Mutations in a minibinder against an Alicyclobacillus OmpR/PhoB-type domain-containing protein

Target sequence: MRSGKEILLSDMEFRLLDELFRKRNQIVPTSDLIYALWNTVPTACRANLANLIYRLRNHLGDRSLIVSVHGVGYMLRVSQDYLERIVNQMVTMVVA

Starting binder sequence: MSWQEVAAEILDKMGVPLPEELRGPDSTWSDLFRFLRENFDQKLARQILFTTRMRYEVLRDREQ

Predicted structure:
Amino acid sequence: MRSGKEILLSDMEFRLLDELFRKRNQIVPTSDLIYALWNTVPTACRANLANLIYRLRNHLGDRSLIVSVHGVGYMLRVSQDYLERIVNQMVTMVVA
Amino acid sequence: MSWQEVAAEILDKMGVPLPEELRGPDSTWSDLFRFLRENFDQKLARQILFTTRMRYEVLRDREQ
């Protein structure tokens, strides 16, 4: 039974969130994200990244948390209080 | 709170206590990851490592 909002992240979504978290509130270039996630050149996986961002946004439950900066990259934009809530949900997921 | 204490707290919840040799200040994140890979599959080991680091950074930032 699904009760309330559980964050169920795939491995790739988790890795994307971690990359954005490390530079939270700063823009992470698309090339850096693609290299970190797929270890390949930027042009090879732009659609894959866009789809992964879409899924991560939906699973976080607030699409405004991940800011797209056209031609540059993506940023996890969070206040400290909101960040604490996200991390608490991740701990719950990991220890489940 | 040290990152070793954060790691110990999470691992206690998972039933796999952090060894005493990893609780001291000389242990590194690499030491933790090696232990995690010995006790969990690769995906979960990575997720525990990253979650521990995220929680540590959130707690550290709150103290500032």

All structures and effects on binding described here were computational predictions, and none was measured.

1. The binder mutation D31->E left predicted affinity about the same, so the starting design remained the baseline. Position 31, in helix 2, made no stable contact with the target as either residue. Lengthening an acidic side chain there evidently mattered little.

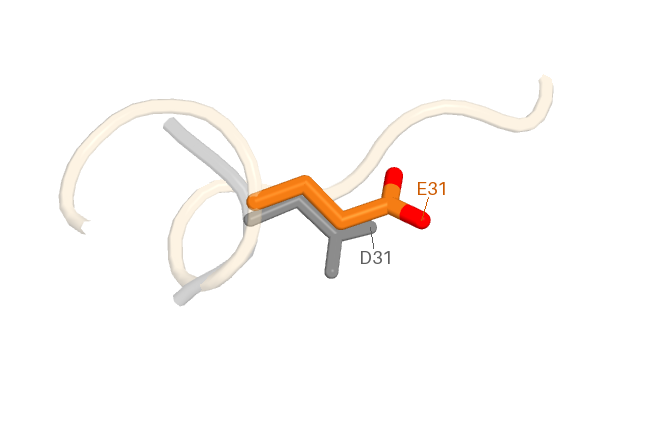
D31->E, with no target residue near enough to draw; close-ups show the old side chain in gray, the new one in orange and target residues in blue. Only one of the repeated predictions is pictured each time, with dashes for its possible hydrogen bonds; the description keeps to bonds found in a majority of the models.

2. With M54->V, the complex was predicted to be far looser than the baseline. M54, in helix 3, had rested against target L17, D18, F21, V87 and M90, a largely hydrophobic patch. The mutant could not be placed reliably on the target. Valine branches close to the backbone and is a poor helix former, which may have made it an awkward fit.

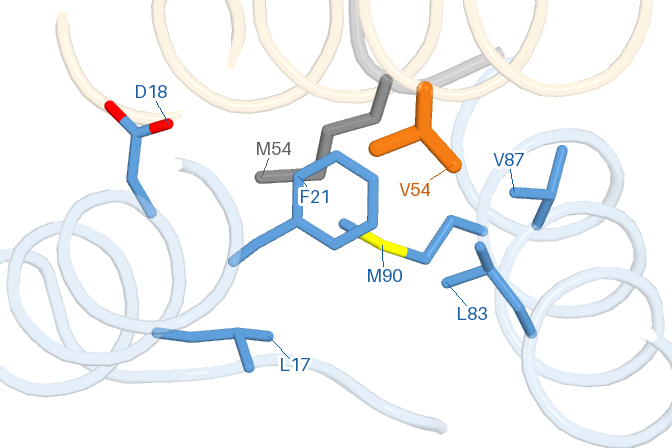
M54->V with target L17, D18, F21, V87 and M90.

3. Q47->H was expected to hold the target more weakly. Like glutamine, the histidine in helix 3 lay against target F14, and it added a hydrogen bond to the backbone of target L9. Elsewhere, binder R53 lost contact with target R22. The new bond brought no net benefit, though the contacts did not clearly explain the decline.

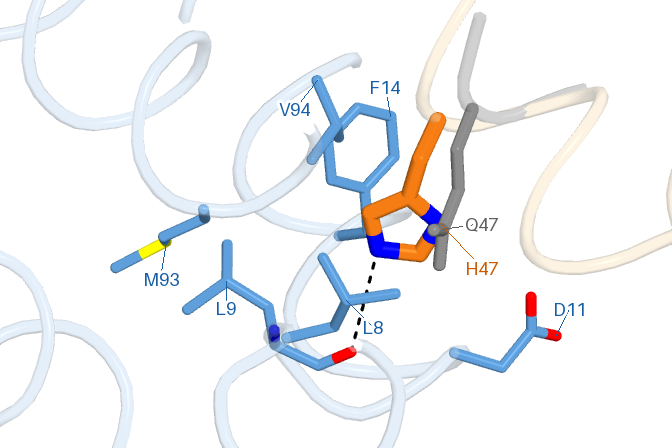
Q47->H with target L9, D11, F14 and V94.

4. For M54->A, the computed effect on binding was favorable, and the mutant became the baseline. Alanine kept the contacts with target F21 and M90 but gave up L17, D18 and V87. Binder I10 also lost target V91, and binder E57 lost target F21. The gain despite these losses suggested that a small, helix-favoring residue let helix 3 sit more comfortably, without the branching of valine.

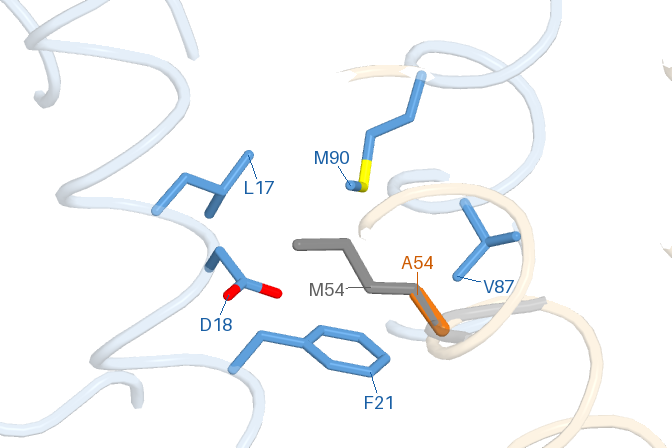
M54->A with target L17, D18, F21, V87 and M90.

5. The F50->I mutant improved predicted binding and was carried forward as the baseline. Both side chains, in helix 3, leaned on target F14 and D18, so the contacts alone did not account for the gain. Isoleucine may have fitted beside the F14 ring more easily while keeping the site hydrophobic.

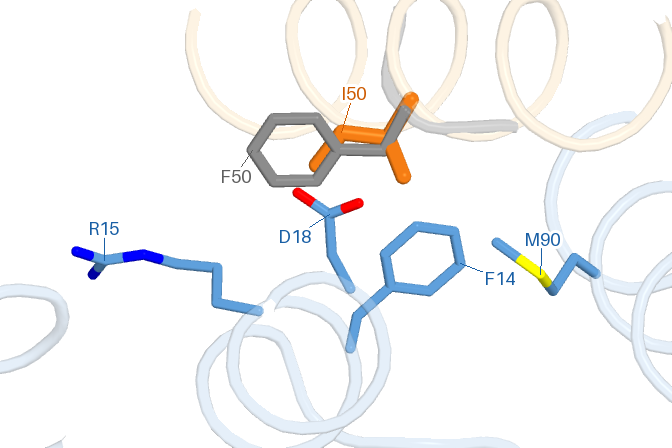
F50->I with target F14, R15, D18 and M90.

6. With V58->K, the binder was predicted to bind far worse. V58, in helix 3, touched target E84 in the baseline and had also reached target F21, L83 and V87 in the starting design. Lysine might have paired with E84, but no dependable binding mode emerged. A long, charged side chain probably suited these partly hydrophobic surroundings poorly.

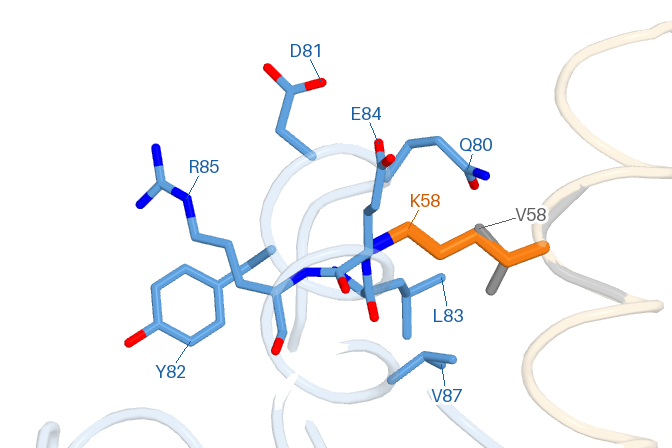
V58->K laid onto the earlier design's pose, with target Q80, L83, E84 and V87.

7. M14->F weakened predicted affinity. The helix 1 side chain met target V94 and V95 both before and after the mutation. Binder K13 gained a contact with target V91, while binder I48 lost its contact with target V94. The rigid ring may have accommodated its neighbors less well than flexible methionine did.

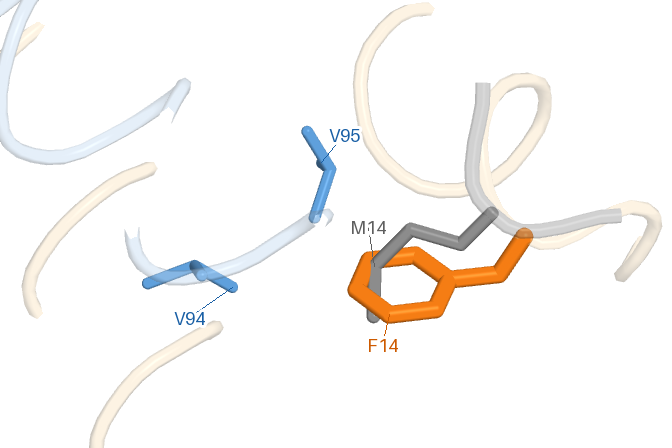
M14->F with target V94 and V95.

8. The complex bearing R46->V + D61->M was predicted to be far looser than the baseline. Toward opposite ends of helix 3, R46 had formed a salt bridge with target D11, despite lying near the like-charged target R15, and D61 had formed one with target R24. Neither hydrophobic replacement could supply such a bridge, and the mutant's position on the target was uncertain. The loss could not be assigned to either mutation individually.

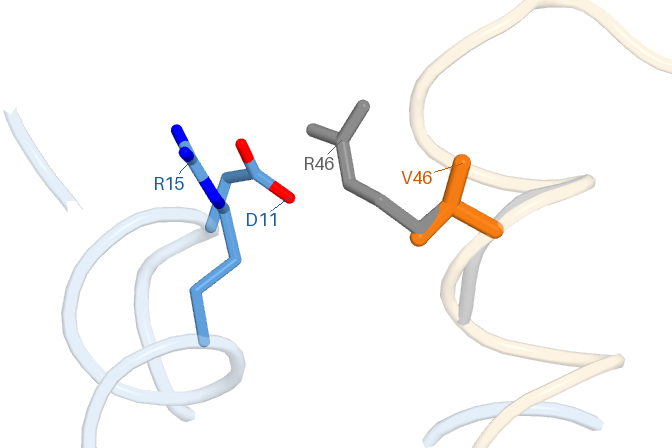
R46->V laid onto the earlier design's pose, with target D11 and R15.

9. R46->N was expected to hold the target far more weakly, and it yielded no trustworthy model of the complex. Asparagine is polar, but it has neither the charge nor the reach that arginine used to pair with target D11. Changing position 46 was thus enough for a large loss, suggesting that this salt bridge outweighed any repulsion from target R15.

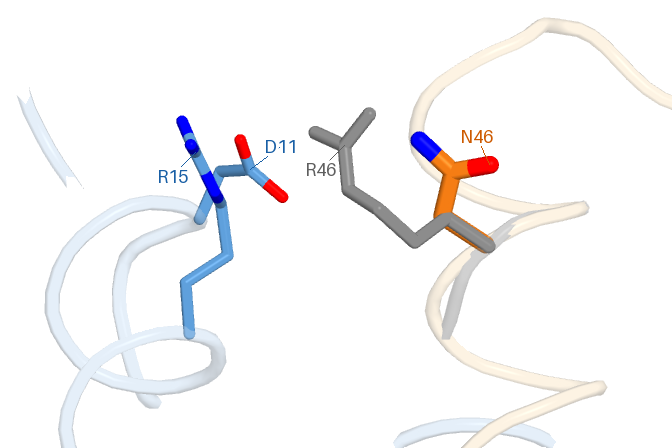
R46->N laid onto the earlier design's pose, with target D11 and R15.

10. For T51->Y + D61->K, the computed effect was strongly unfavorable. T51, in the middle of helix 3, had nestled against target M90 and V91, and D61 had paired with target R24. The mutant had no well-defined placement. Tyrosine may have crowded the hydrophobic surface, and lysine would have faced R24 with a like charge, but the two effects could not be separated.

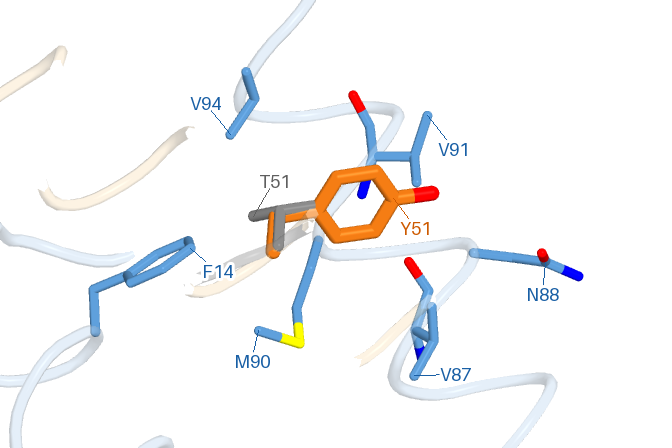
T51->Y laid onto the earlier design's pose, with target F14, V87, M90, V91 and V94.

11. The A54->Q mutant sharply reduced predicted binding. Alanine had sat against target F21 and M90, whereas glutamine left the arrangement of the complex unresolved. Since the similarly sized methionine had been accommodated here, bulk alone was an unlikely cause. Burying a polar amide in a hydrophobic patch was the more plausible one.

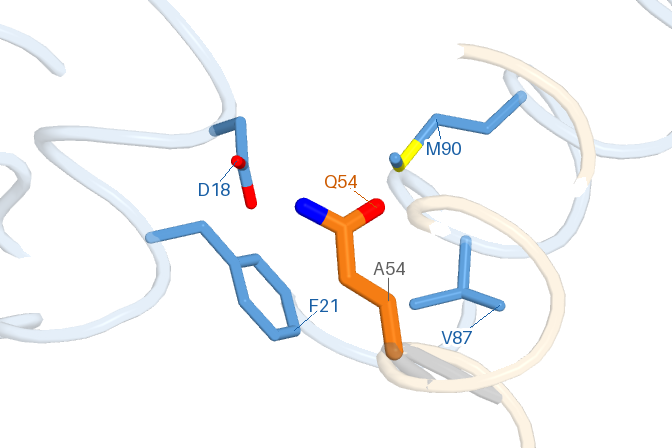
A54->Q laid onto the earlier design's pose, with target D18, F21, V87 and M90.

12. With T51->R, the binder was predicted to bind far worse. The compact threonine that had touched target M90 and V91 gave way to a long, charged residue, and no convincing complex was found. Together with the tyrosine-containing mutant, this suggested that the site had little room for a large side chain.

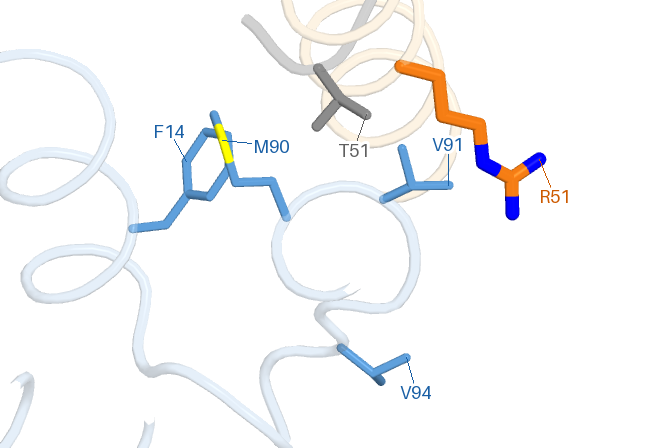
T51->R with target F14, M90, V91 and V94.

13. E57->I left predicted affinity essentially unchanged and was not retained. This helix 3 position traded a salt bridge with target R24 for a hydrophobic contact with target F21. Binder R53 gained a salt bridge with target D18, and binder A54 and V58 reached target V87 and L83, respectively. These gains appeared to roughly offset the lost charge pair.

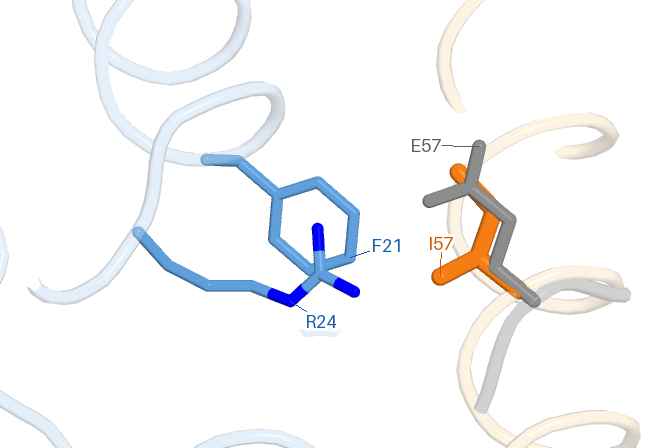
E57->I with target F21 and R24.

14. The complex bearing I50->E was predicted to be far looser than the baseline. Isoleucine had lain against target F14 and D18, and with glutamate the binder could not be positioned with any certainty. The mutation probably removed hydrophobic cover from F14 while bringing a negative charge next to D18, drawbacks that neither isoleucine nor phenylalanine had.

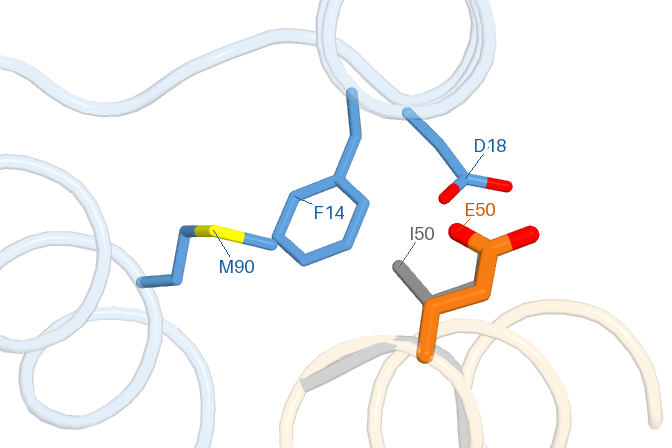
I50->E laid onto the earlier design's pose, with target F14, D18 and M90.

15. V58->T + R62->N was expected to hold the target far more weakly. At the end of helix 3, V58 had touched target E84 and R62 had formed a salt bridge with it. Neither replacement kept a lasting contact, and the binder shifted, with its I48 leaving target V94 and its R46 moving away from target R15. The hold around E84 therefore seemed to help set the binder's position, although the share of each mutation was unknown.

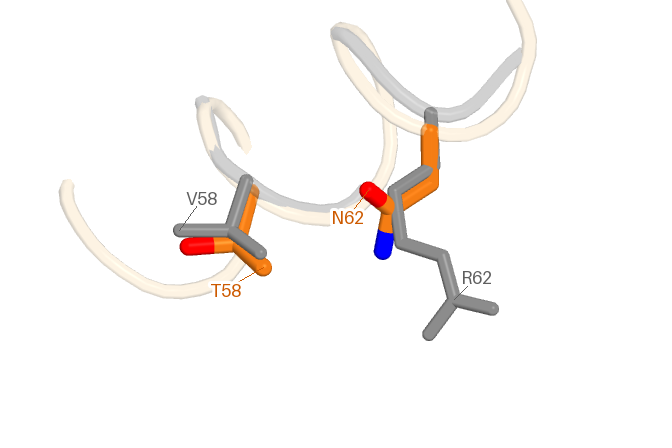
V58->T + R62->N, with the old binder laid onto the new pose and no target residue near enough to draw.

16. For F33->S + E57->T, the computed effect was favorable, and the mutant became the baseline. Position 33, in helix 2, had no persistent target contact before or after. T57 gave up the salt bridge with target R24 and settled against target F21, while binder R53 gained a salt bridge with target D18. Similar changes had accompanied the neutral E57->I, so they did not fully explain the gain, and neither mutation could be credited alone.

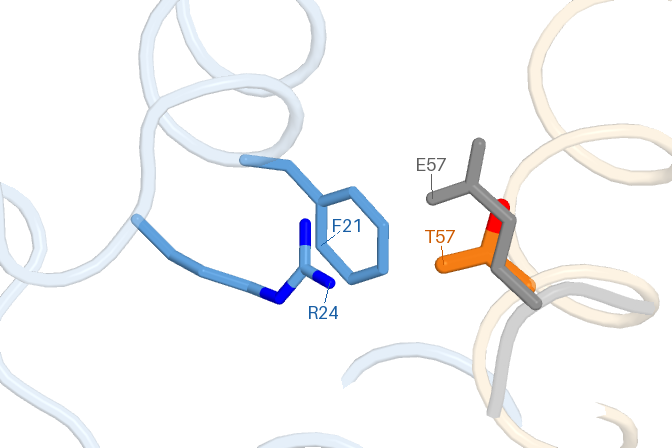
E57->T with target F21 and R24.

17. The K43->R + Q47->M mutant reduced predicted binding. Early in helix 3, arginine preserved the contact that lysine had made with target D11. Methionine kept target F14 and reached target V94, but lost the hydrogen bond that Q47 made to D11 in this baseline. That bond may have been worth more than the added hydrophobic contact, though an effect of K43->R could not be excluded.

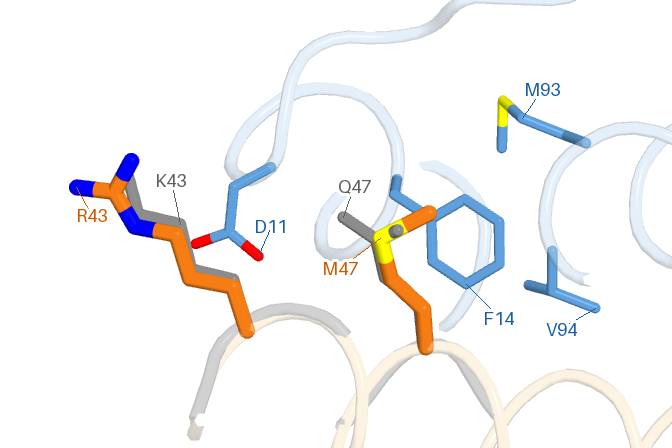
K43->R + Q47->M with target D11, F14, M93 and V94.

18. With L44->E, the binder was predicted to bind about as well as before, and the baseline was kept. L44, in helix 3, had only grazed target V94, and glutamate made no consistent contact. The position was probably too peripheral for the added charge to matter.

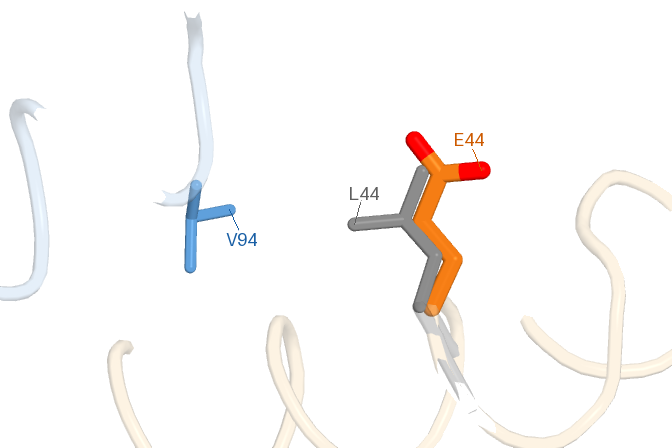
L44->E with target V94.

The best design was mutant 16, which carried F33->S + F50->I + M54->A + E57->T. It was predicted to bind far better than the starting design, and its interface was modelled with confidence.

Final binder sequence: MSWQEVAAEILDKMGVPLPEELRGPDSTWSDLSRFLRENFDQKLARQILITTRARYTVLRDREQ

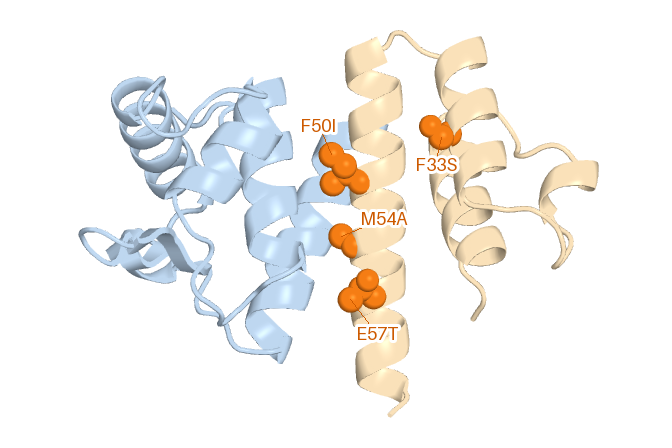
The whole final complex, with the target in pale blue, the binder in pale orange and side chains that differ from the start as orange spheres.

Overall, the predictions favored a binder whose helix 3 laid compact side chains along the target's hydrophobic surface. The preferred residues were isoleucine at 50 against target F14, threonine at 51 against target M90 and V91, alanine at 54 against target F21 and M90, and valine at 58 against target F21 and E84. Position 57 could exchange its charge for an uncharged contact with target F21. Binder M14 and I48 covered target V94, and binder R55 lay on target V87 while hydrogen-bonding to target N88.

Around this core, the predictions favored complementary polar residues. Binder R46 and Q47 engaged target D11, while binder R53, D61 and R62 paired with target D18, R24 and E84, respectively. Of these salt bridges, that of R46 had the clearest support, since R53 was never mutated and D61 and R62 changed only in double mutants.

The predictions argued against charge at binder positions 50, 51 and 58, valine or glutamine at 54, large residues at 51, and removal of the arginine at 46. Phenylalanine at 14 and histidine at 47 carried smaller penalties, while the mutations at 31 and 44 made little difference. A close fit with suitable chemistry appeared to matter more than simply touching more of the target.